The target is a regulatory protein from Streptosporangiales: MRNIPVDLSALSFTVAGEPEPKIVDRATGEIKKDAEGRDLYTIPLLPKPNDDRRNPVIVVTFPAETFPTIPEGVQVRPVGLSAFFWQMNGRSGLGFRAEAIVPAAVKAA

The starting binder is a nanobody: QVQLVESGGGLVQAGGSLRLSCAASGFKFSYNPMGWYRQAPGKQRELVAAIFRDGTTIYGDSVKGRFTISRGNAKNTVYLQMNSLSVEDTAVYYCARINNAWYRNLDSGGNNYWGQGTQVTVSS

Predicted complex (target, then binder):
Amino acid sequence: MRNIPVDLSALSFTVAGEPEPKIVDRATGEIKKDAEGRDLYTIPLLPKPNDDRRNPVIVVTFPAETFPTIPEGVQVRPVGLSAFFWQMNGRSGLGFRAEAIVPAAVKAA
Amino acid sequence: QVQLVESGGGLVQAGGSLRLSCAASGFKFSYNPMGWYRQAPGKQRELVAAIFRDGTTIYGDSVKGRFTISRGNAKNTVYLQMNSLSVEDTAVYYCARINNAWYRNLDSGGNNYWGQGTQVTVSS
């Protein structure tokens, strides 16, 4: 199992930086696409609560058809957040992806 | 070519129910977020409900608890069950394929594909 669903019932997130395109080819500027052909972007999110300020910023990958304009400092909630483990060139880490990034004031049903 | 065809609108008495349907074609239905929006006369279009690939649903505050969005992936159809209708629910209801589900763009529906709309009229 490479994708681990993340339970968001107790969490919201502060946008810690501007969204960026996920580049696969630096020479051409080609943006990575999901299986549906949608451009992928990343956004740095700071989990809340973060009582001792030791919780790391997580970088969440999500699809969009136009460049997302999400202000730094606003409260958001990822929809369909999952974690996955990746390995490449002797490096490894934990990645995050979501289907959507919505305002935290919009309550999920 | 993306096509969205709404049905099930009409006139209903306050307190009544309607079920809207939207038949979709021209794209991979189960992979895309879908939604219902509405526009009353003199008002801006607003999000009523969205359903995401993982089954997560989002509702506008005014319809929460009364309306239910669902999808039938085998039939490429999204539904809106509307219960306890009131005159404030009178509007044209639009089916949408949601193309940009980020931040405030979800609420406004920018760059969505839209159906032609179906009228819902609630009489008191």

Both chains are numbered sequentially, without an antibody scheme. At one side of the site, the target's acidic Glu36 and Glu65 meet the binder's CDR1 and CDR3. CDR3 also pairs with the backbone of target Ile101 and covers a largely nonpolar patch around target Pro68, Ile70 and Val74, while CDR2 lies against target Val79 and Glu99. All structures and binding changes here come from computational prediction, not measurement. Each variant is compared with the template, the best design up to that point.

Y31T appears beneficial to predicted binding. The CDR1 tyrosine rests against target Glu36, as does the smaller threonine, while binder Ile58 loses touch with target Val106. These contacts do not explain the gain. The variant becomes the template.

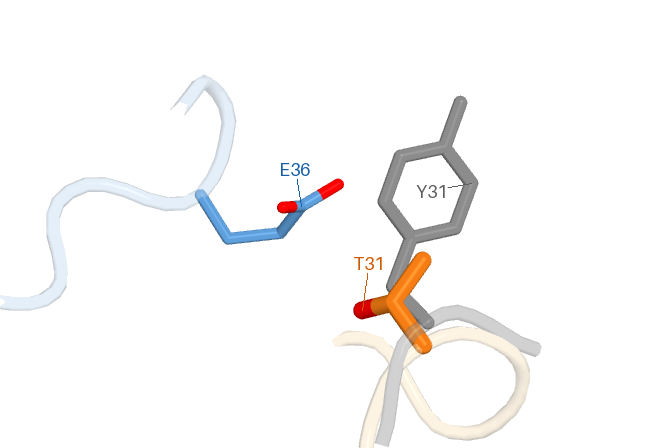
Y31T beside target Glu36, with the old side chain gray, the new one orange and target residues blue. Dashes in these pictures mark polar contacts in a single prediction; the description keeps to bonds found in a majority of the models.

Predicted affinity following N99R+N100D increases relative to the template. In CDR3, Asn99 merely leans on target Glu65, whereas arginine forms salt bridges with target Glu36 and Glu65, despite approaching target Arg38. Binder Asp100 retains the asparagine's hydrogen bonds to target Glu65 and Thr66 and adds packing against the latter. Charge complementarity probably helps, though neither change is isolated. Both are carried forward.

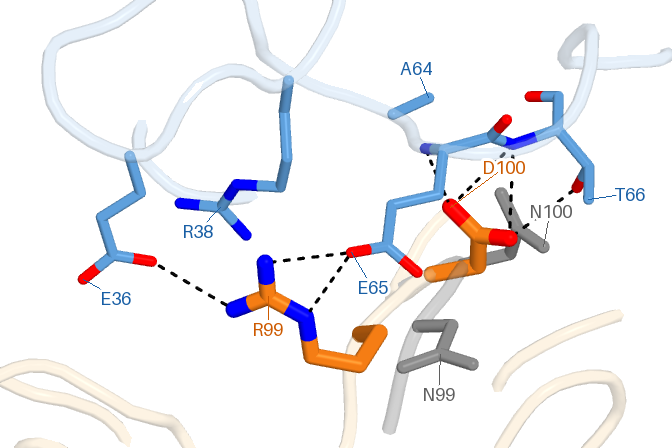
N99R+N100D with target Glu36, Arg38, Glu65 and Thr66.

As a variant of the template, A101Y+W102Y is predicted to be a far weaker binder, and no reliable complex emerges. Binder Ala101 pairs with the backbone of target Ile101, and binder Trp102 covers the target loop from Phe67 to Ile70. A ring may not fit where the backbones lie so close, although the second change could contribute.

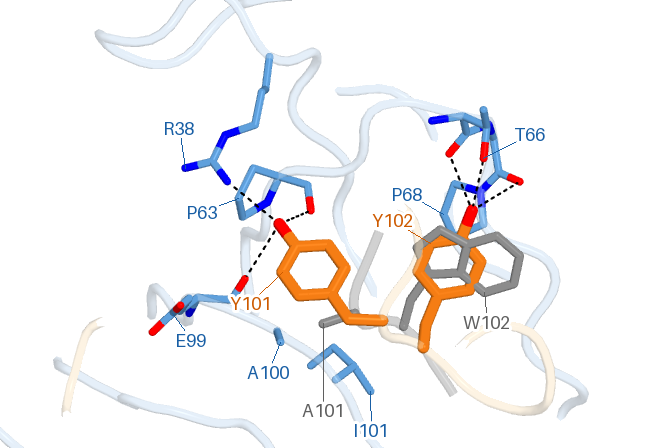
A101Y+W102Y with target Phe67, Pro68, Ala100 and Ile101.

L106I+N111D appears detrimental to modelled binding. Isoleucine preserves the CDR3 leucine's contact with target Val102, but aspartate loses the hydrogen bond from binder Asn111 to target Glu65. An amide can donate to a carboxylate whereas another carboxylate repels it, which may account for the decline.

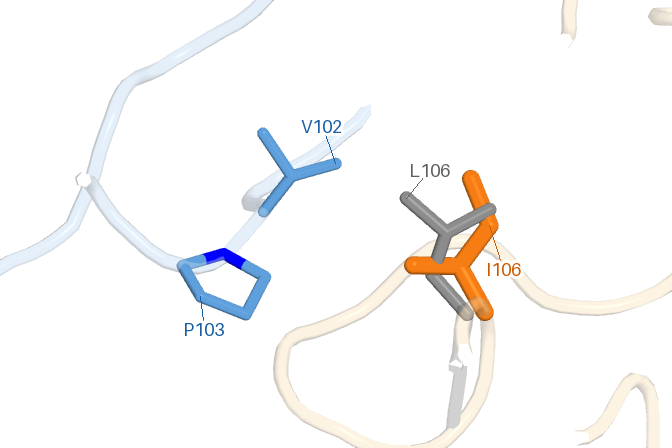
L106I beside target Val102 and Pro103.

Following W102Y alone, computed affinity falls below the template's. Tyrosine hydrogen-bonds to target Thr66 and the Phe67 backbone and reaches target Phe62 and Ala64, but gives up the tryptophan's packing against Phe67 and Thr69. In this template, the new contacts seem not to repay the loss of the broad indole surface.

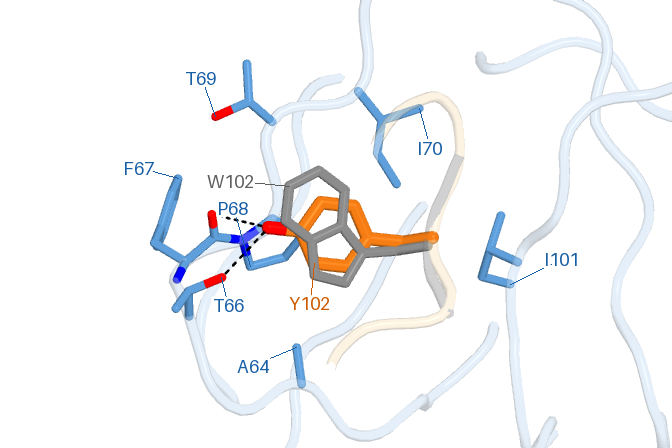
W102Y against the target loop from Thr66 to Ile70.

D100R+W102Y is expected to bind far more weakly than the template, with no dependable placement on the target. The drop exceeds that of W102Y alone, implicating the arginine. Binder Asp100 hydrogen-bonds to the backbone of target Glu65 and Thr66, a role that a long, positive side chain is unlikely to fill.

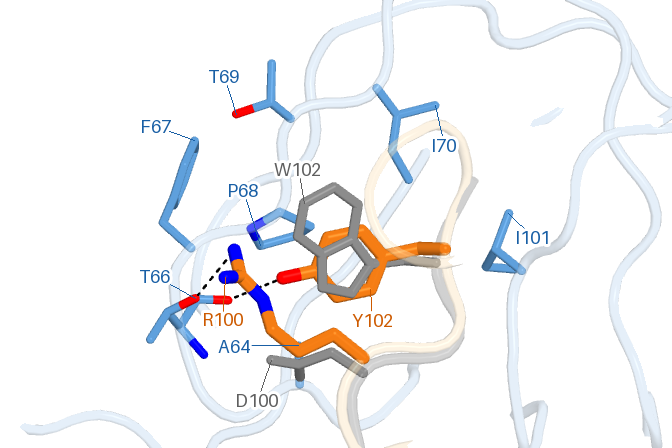
D100R+W102Y with target Ala64, Thr66, Pro68 and Ile70.

D54S+Y103I appears highly detrimental to predicted binding. In CDR2, serine replaces a like-charge approach to target Glu99 with hydrogen bonding, seemingly a good exchange. In CDR3, however, isoleucine keeps the tyrosine's contacts with target Val74 and Pro103 but loses Ile70, Pro71, Val76 and the backbone pairing with Ile101. This lost coverage is the likelier cause.

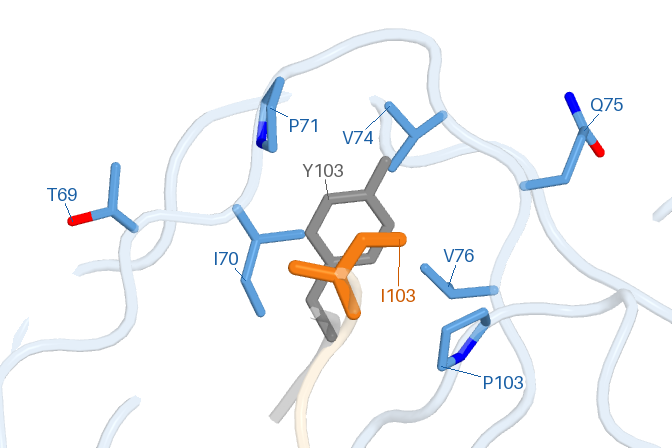
Y103I among target Ile70, Pro71, Val74, Val76 and Pro103.

Modelled affinity following R104Y+N111Q decreases sharply from the template's. Binder Arg104 only grazes target Pro103, and tyrosine finds no lasting partner. Glutamine keeps the amide of binder Asn111 but loses its hydrogen bond to target Glu65, suggesting that reach matters. These modest differences do not fully explain so large a fall.

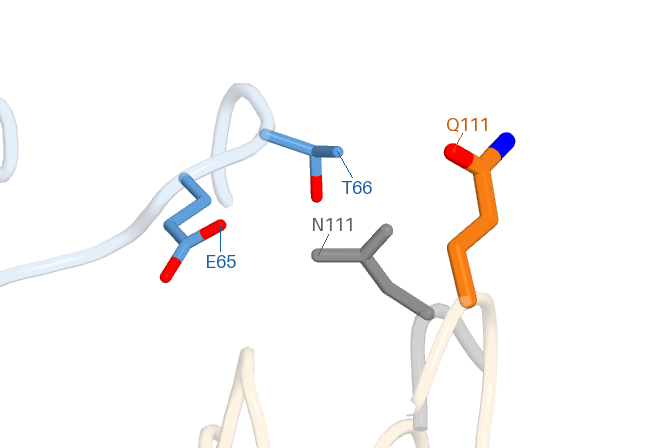
N111Q beside target Glu65 and Thr66.

As a variant of the template, P33A+D107L is a stronger binder in the prediction. Proline and alanine alike only brush target Glu99 from CDR1. In CDR3, Asp107 scarcely reaches target Pro103, whereas leucine settles against both Pro103 and Val106 of the target. Matching a nonpolar side chain to this nonpolar surface plausibly helps, though removing the proline may also matter. Both changes join the template.

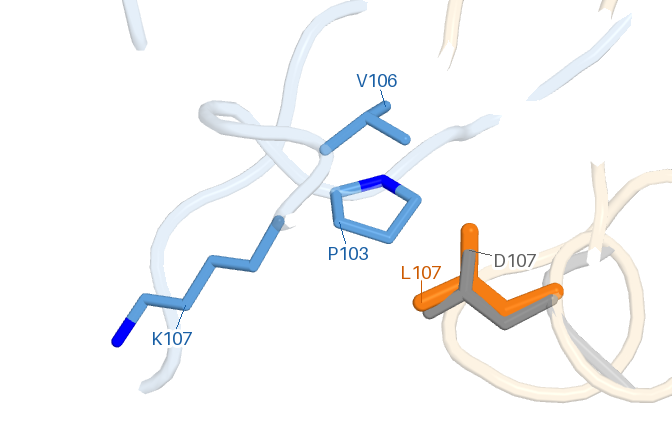
D107L with target Pro103, Val106 and Lys107.

R53S+N111L appears very damaging to computed binding. Serine keeps the CDR2 arginine's backbone hydrogen bond to target Glu99 and trades packing for a side-chain bond. Leucine cannot hydrogen-bond to target Glu65 as binder Asn111 does, and binder Trp102 and Leu107 also lose contacts. A wider loosening of CDR3 may be responsible.

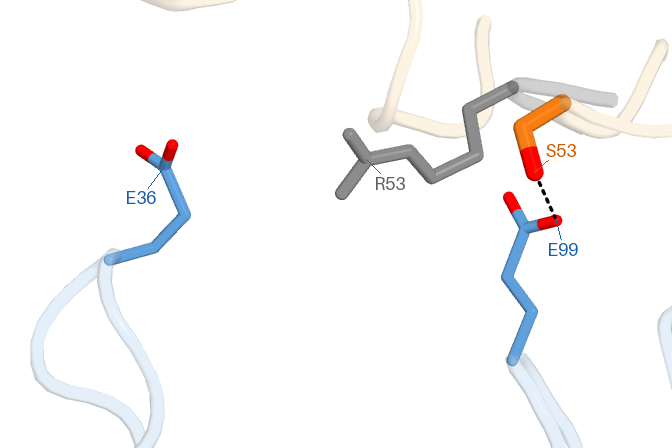
R53S with target Glu36 and Glu99.

Predicted affinity following K28T+W102Y is roughly maintained, and the template stays as it is. Neither residue at CDR1 position 28 steadily contacts the target. Tyrosine again exchanges some of the tryptophan's packing for hydrogen bonds to target Thr66 and Phe67. The cost of that exchange apparently depends on the rest of the binder, for reasons the contacts leave unclear.

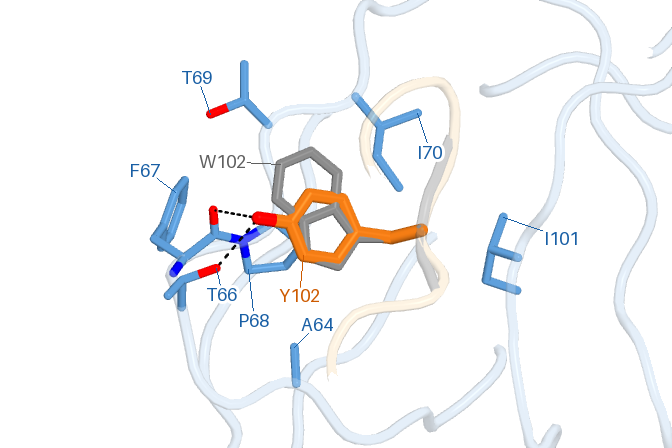
W102Y with target Ala64, Thr66, Phe67, Pro68 and Ile70.

Compared with the template, R99H+D100N is predicted to be a much weaker binder, and its position on the target is uncertain. The changes remove both the arginine that pairs with target Glu65 and the carboxylate that grips the adjoining backbone. Histidine is mostly neutral and asparagine is a weaker acceptor than aspartate, so both may contribute.

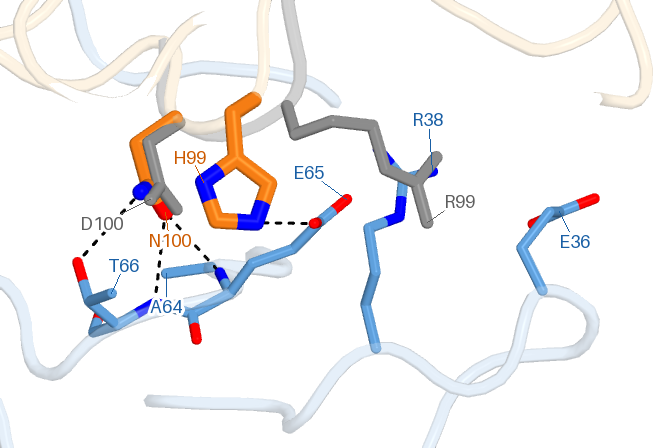
R99H+D100N with target Glu36, Arg38, Glu65 and Thr66.

Y59F+R99H appears strongly detrimental to modelled binding. The CDR2 tyrosine hardly meets target Val106, and phenylalanine rests on target Ala109. Histidine still contacts target Glu65, but through a hydrogen bond instead of a salt bridge. Binder Arg97 picks up a bridge to Glu65 without rescuing the variant, which suggests that the location of the charge matters.

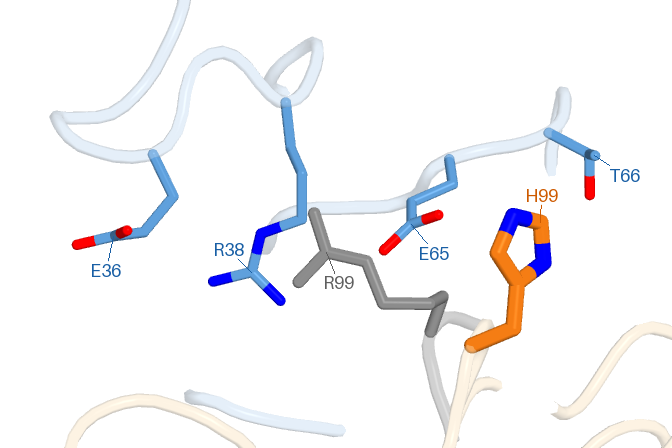
R99H near target Glu36, Arg38, Glu65 and Thr66.

Following L106D+N111Y, expected affinity drops far below the template's, and no trustworthy arrangement is found. Aspartate puts a charge where binder Leu106 covers target Val102, and tyrosine puts a bulky ring where binder Asn111 fits against target Glu65 and Thr66. Either mismatch could be to blame.

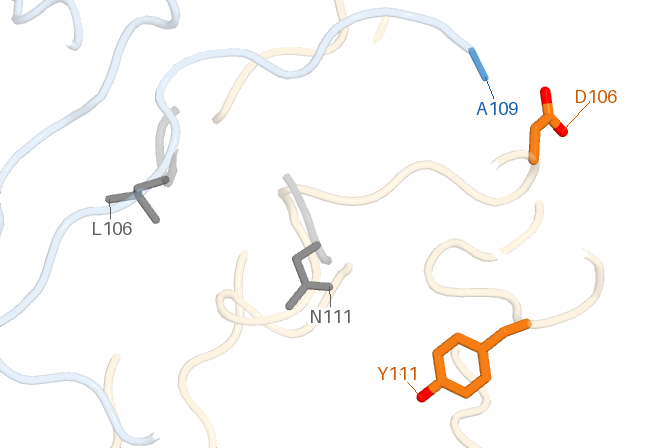
L106D+N111Y with target Ala109, the template superimposed on the variant.

As a variant of the template, F52L+D100T is computed to bind much more weakly, with no well-defined complex. The CDR2 phenylalanine spans target Val79, Glu99 and Ala100, a surface that leucine may cover less well. Threonine, branched and neutral, probably cannot reproduce the hold of binder Asp100 on target Glu65 and Thr66. The two effects cannot be separated.

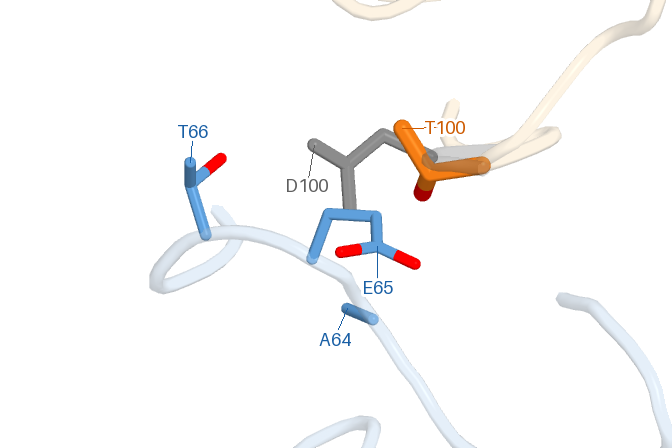
D100T beside target Ala64, Glu65 and Thr66.

R99E+W102F appears unfavorable to predicted binding. Glutamate turns the salt bridge with target Glu65 into a meeting of like charges. Phenylalanine, much like tyrosine, keeps target Pro68 and Ile70 but exchanges Phe67 and Thr69 for Phe62 and Ala64. Repulsion is a plausible cost, though the contacts do not explain why this variant suffers less than those with R99H.

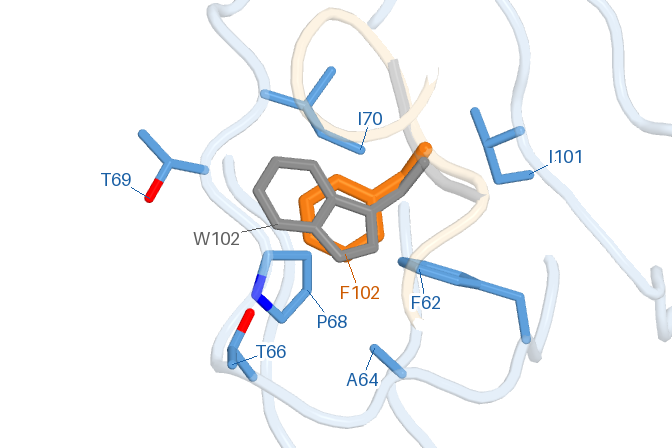
W102F with target Phe62, Ala64, Pro68 and Ile70.

Computed affinity following A101F+N111H decreases steeply against the template, and the binder cannot be placed with confidence. An aromatic ring again replaces the alanine paired with target Ile101, consistent with crowding there. Histidine may also disturb the bond from binder position 111 to target Glu65.

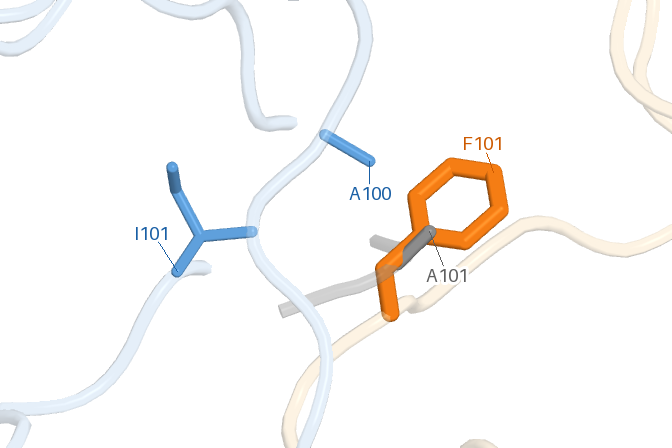
A101F beside target Ala100 and Ile101.

D100G+Y103G is modelled as a far weaker binder than the template, without a credible bound structure. Glycines remove both the side chain that holds target Glu65 and Thr66 and the ring that covers the patch around target Ile70 and Val74. They probably also make CDR3 more flexible and costlier to order.

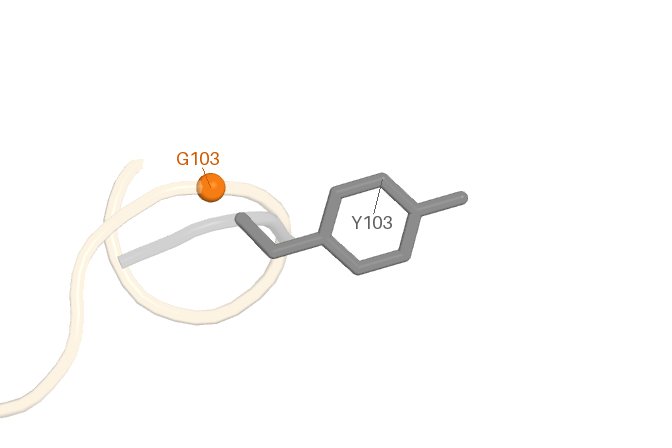
Y103G with the template superimposed on the variant and no target residue drawn.

The best design overall carries Y31T+P33A+N99R+N100D+D107L and is predicted to bind far better than the start, with a confidently modelled interface: QVQLVESGGGLVQAGGSLRLSCAASGFKFSTNAMGWYRQAPGKQRELVAAIFRDGTTIYGDSVKGRFTISRGNAKNTVYLQMNSLSVEDTAVYYCARIRDAWYRNLLSGGNNYWGQGTQVTVSS

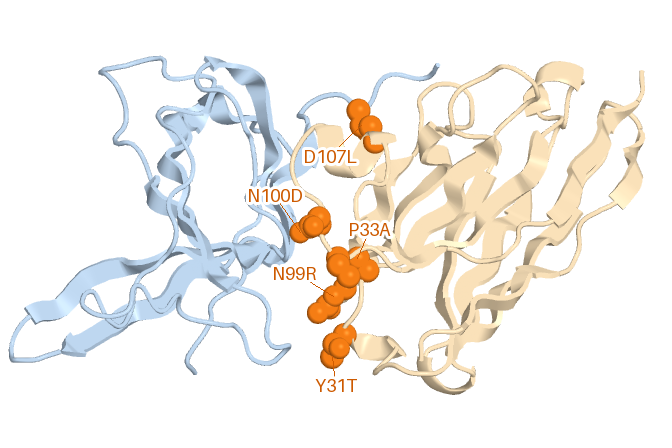
The final complex, with the target pale blue, the binder pale orange and side chains that differ from the start as orange spheres.

The predictions favor a binder whose CDR3 matches both the polar and the nonpolar parts of this site. Around target Glu65 and Thr66, they favor a positive arginine at binder position 99, a short aspartate at 100 and a compact hydrogen-bond donor, asparagine, at 111. Small binder Ala101 suits the backbone pairing with target Ile101. The nonpolar surface takes the binder's aromatic Trp102 and Tyr103, followed by Leu106 and Leu107, although tyrosine at 102 is tolerated in one setting. Outside CDR3, threonine is preferred to tyrosine at binder position 31, and binder Phe52 and Arg53 supply contacts around target Glu99.

Most of these preferences are inferred from paired changes. Within that limit, the predictions argue against removing the binder's charges at 99 and 100, adding bulk at 101, losing the ring at 103, placing a charge at 106 or replacing the asparagine at 111.